Biochemist: The target is the N-terminal domain of a mycobacterial acyl-CoA dehydrogenase, and the starting design is a 66-residue minibinder.

Target: MNLELSDEQLALRDTVRRFVAEKASIAGHVRPLLDDPTGVTSEVWQGLADLGTTGLLVPQHYGGAGMTMVEAGIVLEELGAALYPGPWLSSAVAATRALIRFGVDAAAFLPGIAEGTTIATVGL

Starting design: SREQRLINIGLQVAFRFLFREHPELVDDLVAVVAEYGREGDVEYVDVTFVLEEQTVSYRVEIDLDQ

Predicted structure:
């Protein structure tokens, strides 16, 4: 099977790629801030949230995009290439999936994850 | 902290490898384990993706000097 991206998936890729190039580049953002106590800026995180990425996997009735791991991979291609140092995979993917799959109180957490006001982690 | 930021970088880079090499397995993801390490001047993150029926591991070397 040939896995070609849909127009919507290509738009997601290009939108995230442009955002990262403009706001979260390695030379301008990642490297200078890695050792800085103020590190990852809330502006970049909120920008990712405003693009819909933090709620990518959150069901639509909780305010998310209701997308799949394919779209998560598209976003991670761009964040990984940019060496993004924020907790996107942990919150938008791992914690979100755990809240959905294991019956954790989803109504308490998923809307905030989608809006970017909640950054969730899964405890070990 | 610097270690946590490097761990986040390593996780996200390693997932790119998983998505490229095993796109059919990404929906099987159960858990992700990551560990920061250093050998001399080389920093790295060891990432293990725990899937429903197997694990897949990557070592991501961190080089911000590109």
């Amino acid at each position: 099977m040939n896995l070609e991206l849909s127009d919507e998936q290509l738009a997601l890729r290009d939108t995230v790629r442009r955002f990262v190039a403009e706001k979260a580049s390695i030379a301008g953002h990642v490297r200078p801030l890695l050792d800085d106590p103020t590190g990852v800026t809330s502006e970049v995180w909120q920008g990712l949230a405003d693009l819909g990425t933090t709620g990518l996997l959150v069901p639509q009735h909780y305010g998310g995009a209701g997308m799949t791991m394919v779209e998560a991979g598209i976003v991670l291609e761009e964040l990984g290439a940019a060496l993004y140092p924020g907790p996107w995979l942990s919150s938008a993917v791992a914690a979100t999936r755990a809240l959905i799959r294991f019956g954790v109180d989803a109504a308490a957490f998923l809307p905030g994850i989608a809006e970017g006001t909640t950054i969730a982690t899964v405890g070990l | 902290s610097r270690e946590q930021r490097l761990i986040n970088i390593g996780l996200q880079v390693a997932f790119r490898f998983l998505f490229r090499e095993h796109p059919e397995l990404v929906d099987d993801l159960v858990a992700v384990v990551a560990e920061y390490g250093r050998e001399g001047d080389v920093e790295y993150v060891d990432v293990t993706f725990v899937l429903e029926e197997q694990t897949v591991s990557y070592r991501v070397e961190i080089d911000l000097d590109q």

How does it sit?

Structural biologist: These structures and binding effects are all computed guesses, not measurements. The binder lays its first helix across the target. R5, N8 and I9 gather around the target's P85, Q12 hydrogen-bonds to the backbone of the target's Y84, G86, W88 and L89, and R16 and R20 form salt bridges with its E77. The binder's F15, V26 and D27 touch the target's M69. This design is our initial reference.

Biochemist: Does the V13I/F19L mutant hold on to the target more tightly?

Structural biologist: Seemingly not; its predicted grip loosens. In the reference, V13 lies against the target's G80, and F19 against its V70 and G73. The mutant has no reliable placement. Glycines let a partner helix come close, so isoleucine may crowd one spot while leucine underfills the other, but the two effects can't be separated.

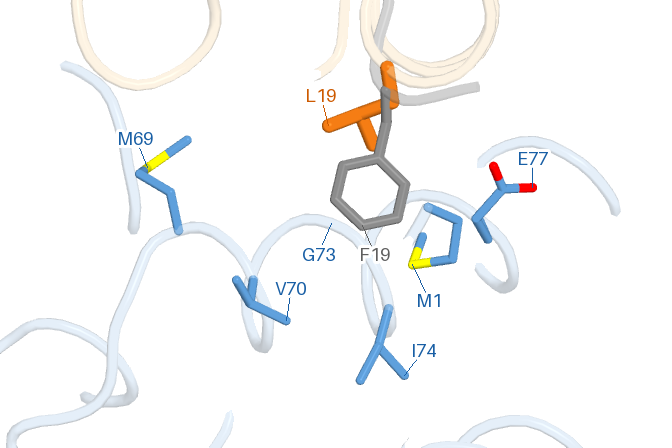
F19L near the target's V70, G73 and E77, with the old side chain gray, the new one orange and target residues blue. The close-ups each come from a single predicted structure, whose polar contacts are dashed; only those that persist from model to model count as bonds in the text.

Biochemist: Is it true that E52A would leave binding unaffected?

Structural biologist: Yes, essentially unaffected in the prediction. The binder's E52, in a loop, only grazes the target's R101, and alanine makes no consistent contact. That charge seems to contribute little, and the reference stays.

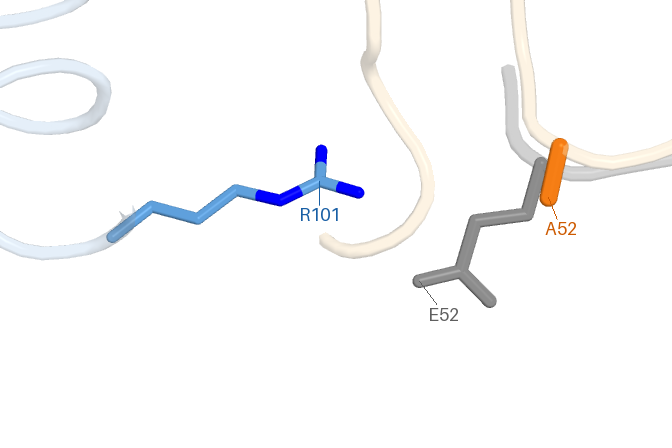
E52A beside the target's R101.

Biochemist: What verdict would you give L29F?

Structural biologist: Favourable; predicted binding goes up a lot. L29, in a binder loop, offers only a backbone hydrogen bond to the target's R97. Phenylalanine keeps it and also reaches the target's M69, V93 and A94, probably covering a hydrophobic patch that leucine leaves unused. The binder's R2 and R5 also shift their contacts. L29F joins the reference.

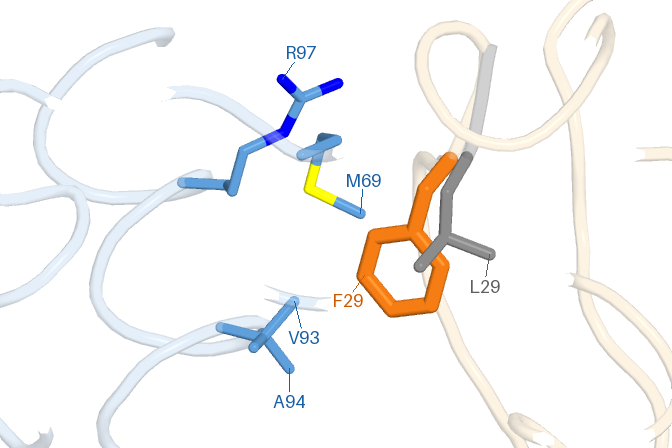
L29F with the target's M69, V93, A94 and R97.

Biochemist: Does V26F make the association less stable?

Structural biologist: Yes, it is predicted to be much less stable. V26, in the binder's second helix, rests on the target's M69, and with phenylalanine the model can't settle on a bound arrangement. The spot may suit only a compact side chain.

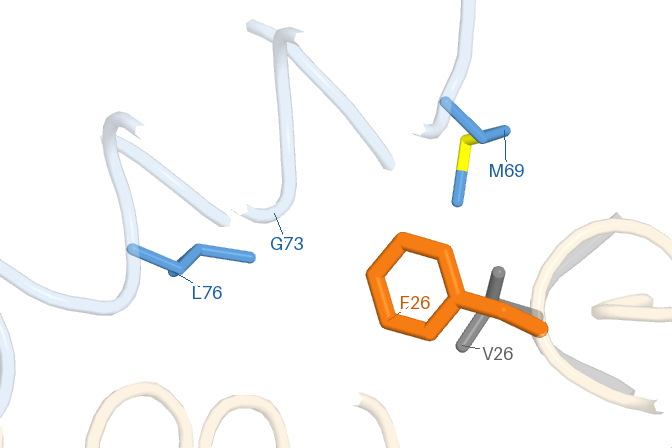
V26F near the target's M69, G73 and L76.

Biochemist: Might the Q12K mutant be expected to bind more poorly?

Structural biologist: Yes, far poorer binding is expected. The binder's Q12 nestles against the target's L76 and L89 while bonding to the backbone from Y84 to L89. With lysine, the docking becomes uncertain. An amide both donates and accepts hydrogen bonds, whereas lysine only donates and brings a charge, so it probably can't satisfy this site.

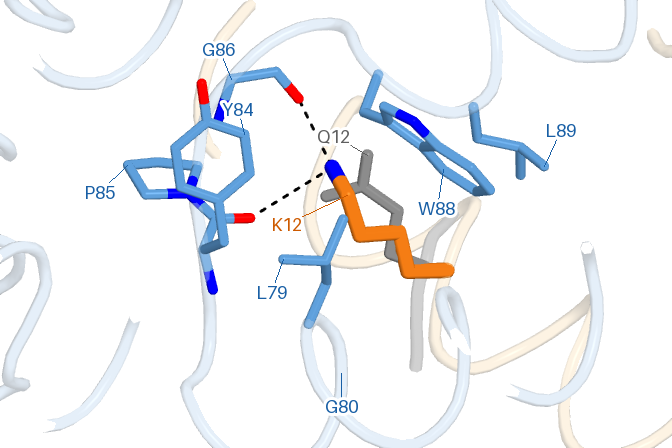
Q12K with the target's Y84, G86, W88 and L89.

Biochemist: Is binding worse or better with V26K?

Structural biologist: Much worse, by prediction. Valine's contact with the target's M69 gives way to a complex with no dependable geometry. Lysine is long and charged, and phenylalanine also fares badly here, so I infer a need for something both small and nonpolar.

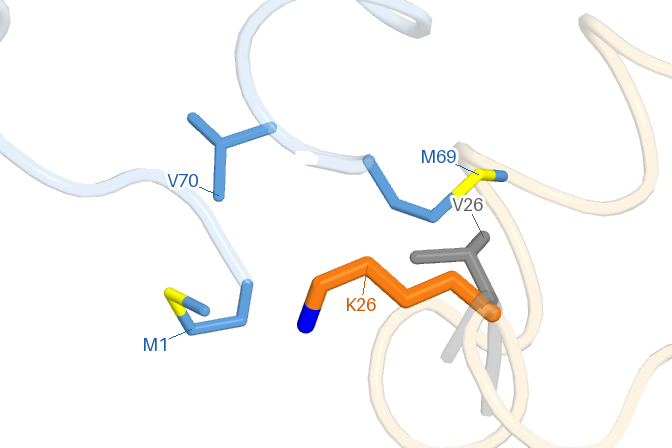
V26K near the target's M1, M69 and V70.

Biochemist: Does the R2K/L64S mutant hold on more tightly?

Structural biologist: Seemingly not; its modelled grip loosens greatly. In the reference, R2 hydrogen-bonds to the backbone of the target's L34, while L64, near the binder's other end, leans on R31 and L34. Neither replacement keeps a stable contact, and the binder's L6 leaves L34 too. That edge of the interface appears to lift, though either mutation could be responsible.

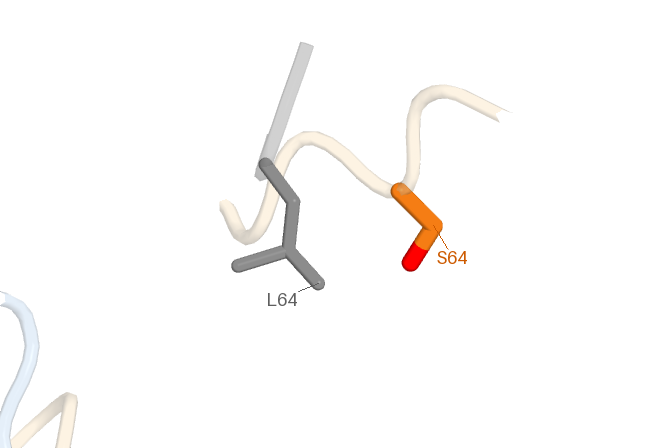
L64S, with the old binder laid onto the new pose and no target residue close enough to draw.

Biochemist: Is it true that R16Y/A34F would leave binding unaffected?

Structural biologist: No, predicted binding drops sharply. The binder's R16 runs along the target's L76, G80 and A81 and pairs with E77, while the binder's A34, on a strand, just brushes the target's L124. The mutant can't be placed with confidence. Tyrosine can't form the salt bridge, which is a plausible cause, but added bulk at position 34 may matter too.

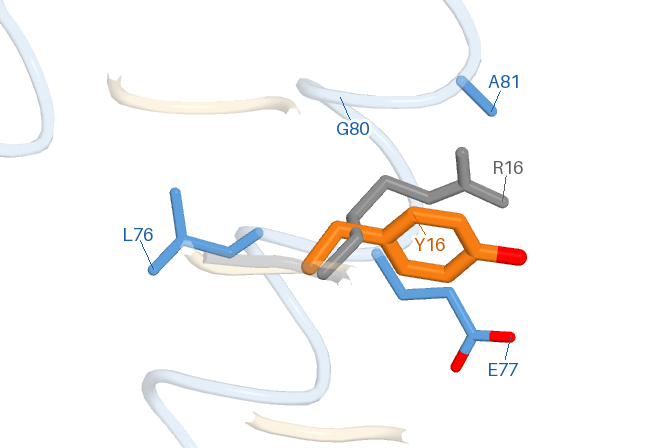
R16Y with the target's L76, E77, G80 and A81.

Biochemist: What verdict would you give N8K?

Structural biologist: Unfavourable; computed binding goes far down. The binder's N8 fits against the target's P85, G86 and P87 and hydrogen-bonds to the P85 backbone. With lysine, no trustworthy arrangement emerges. A short amide presumably suits this close approach better than a long, charged chain.

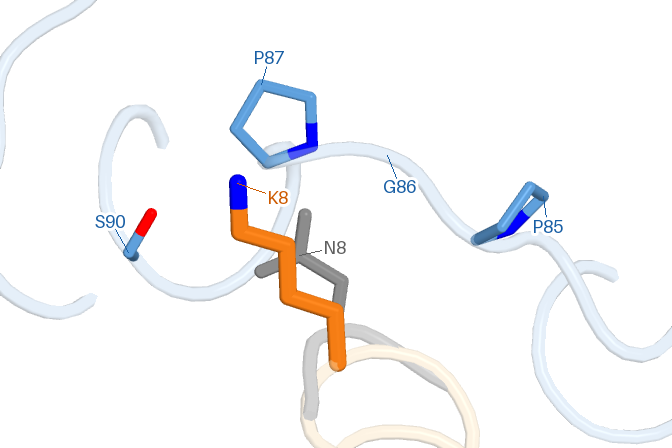
N8K beside the target's P85, G86, P87 and S90.

Biochemist: Does R16W make the association less stable?

Structural biologist: Yes, much less stable in the model. Tryptophan still touches the target's E77, G80 and A81, but loses arginine's salt bridge and backbone hydrogen bond to E77, along with the L76 contact. Covering the surface apparently can't replace those polar interactions, which also fits the mutant carrying tyrosine here.

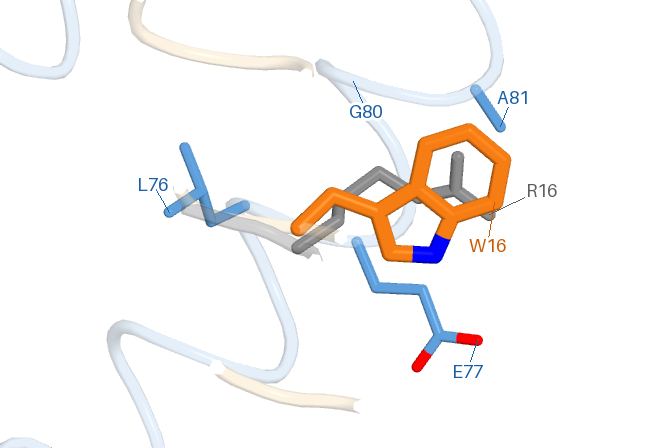
R16W with the target's L76, E77, G80 and A81.

Biochemist: Might the I9L/A34Q mutant be expected to bind more poorly?

Structural biologist: Yes, a large loss is expected. The binder's I9 spans the target's L83 and P85, but leucine reaches only L83, and the binder's R5 also slips off P85 and P37. Glutamine at binder position 34 loses alanine's faint touch on the target's L124. Isoleucine's shape may matter, although this pair doesn't isolate it.

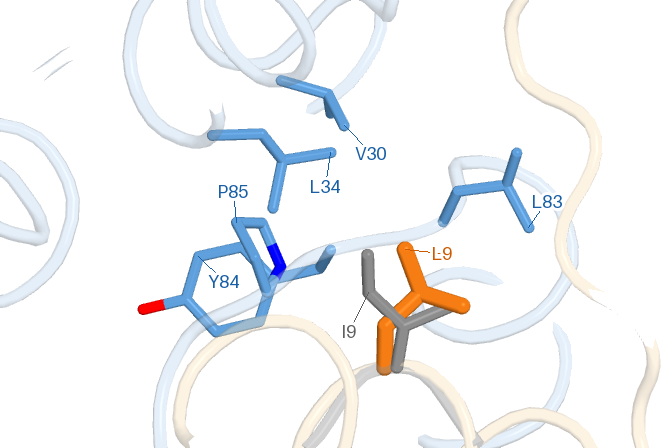
I9L near the target's L34, L83 and P85.

Biochemist: Is binding worse or better with R5L?

Structural biologist: Better, the model says. R5, in the binder's first helix, hydrogen-bonds to the backbone of the target's L33, D36 and P37. Leucine gives up those bonds but sits among L33, L34, P37 and P85. These leucines and prolines make a greasy patch, so hydrophobic fit probably outweighs the lost bonds. R5L is carried forward alongside L29F.

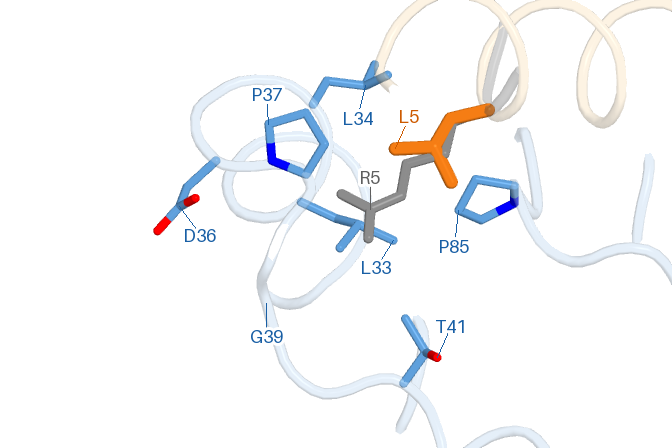
R5L with the target's L33, L34, P37 and P85.

Biochemist: Does the I9V/V26Q mutant hold on more tightly?

Structural biologist: Seemingly not; its predicted grip is far looser. The reference has I9 on the target's L83 and P85, and V26 on its M69, whereas the mutant's position is unresolved. Valine shortens one hydrophobic contact and glutamine makes the other polar. Given the earlier results at position 26, glutamine might be enough to explain it, but I can't apportion the loss.

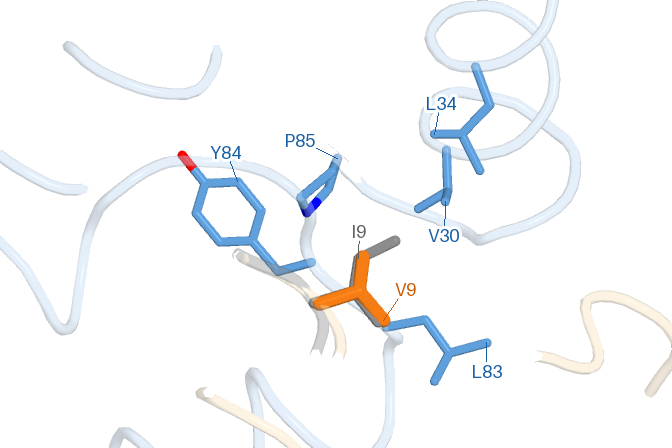
I9V near the target's L34, L83 and P85.

Biochemist: Is it true that V26W/L64W would leave binding unaffected?

Structural biologist: No, it is predicted to fall steeply. Tryptophans replace V26, against the target's M69, and L64, against its R31 and L34, and the model finds no convincing fit. Crowding at position 26 would agree with V26F, so this says little about position 64 alone.

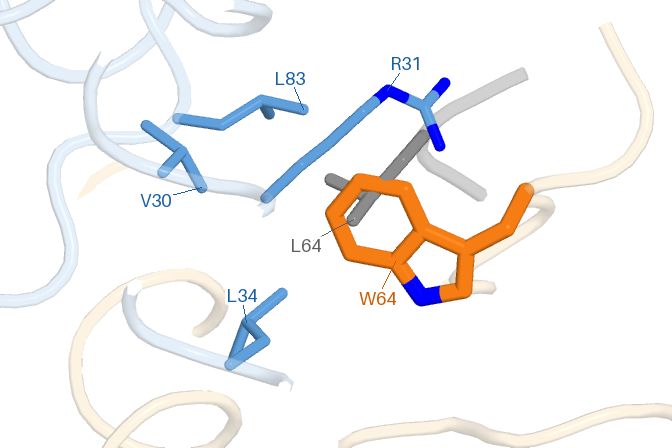
L64W near the target's V30, R31, L34 and L83.

Biochemist: What verdict would you give Q12N/F19M?

Structural biologist: Unfavourable; modelled binding goes down heavily. Asparagine at binder position 12 keeps the target's L76 and the bond to Y84, but loses G86, W88 and L89. Methionine at position 19 keeps G73 but loses the target's L3 and E77. The shorter amide seems unable to span the backbone site, and methionine lacks the ring's broad face. Either or both could cause the drop.

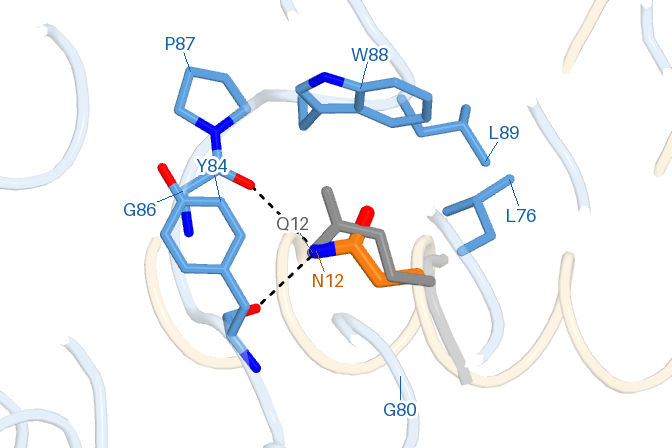
Q12N with the target's L76, Y84, G86, W88 and L89.

Biochemist: Does V13A/V30L make the association less stable?

Structural biologist: No, it is predicted to become more stable. Alanine at binder position 13 only skims the target's G80, where valine presses against it. Binder position 30, on a strand, grazes the target's R101 with either side chain. The contacts don't explain the gain. Less bulk opposite G80 may help the helix seat, consistent with the mutant carrying V13I, but neither mutation appears alone. Both enter the reference.

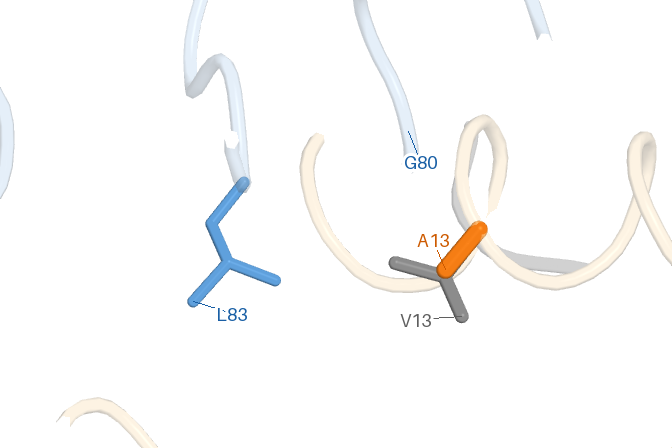
V13A near the target's G80 and L83.

Biochemist: Which design comes out best overall?

Structural biologist: The one carrying R5L/V13A/L29F/V30L. Its predicted binding is far better than the starting design's, and its interface is modelled with confidence.

Final design: SREQLLINIGLQAAFRFLFREHPELVDDFLAVVAEYGREGDVEYVDVTFVLEEQTVSYRVEIDLDQ

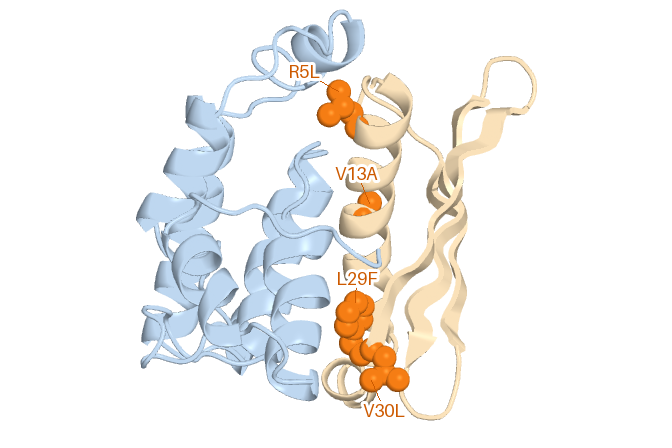
The whole final complex, with the target pale blue, the binder pale orange and side chains that differ from the start as orange spheres.

Biochemist: So what does this target want from a binder?

Structural biologist: The predictions favour a helix with precise polar contacts flanked by hydrophobic ones. On the binder, keep N8 and Q12, whose amides meet the target's backbone around P85 and G86, and R16, which pairs with the target's E77 alongside R20. Use leucine at position 5 for the target's L33, L34, P37 and P85, phenylalanine at 29 for its V93 and A94, and compact valine at 26 for its M69.

More tentatively, since the evidence comes from paired mutations, the predictions favour keeping the binder's I9, F19 and L64 and placing a small residue at 13, opposite the target's G80. The binder's F15 also lies in the interface but is never varied. Avoid lysine at binder positions 8 and 12, aromatic replacements at 16, and bulk or charge at 26.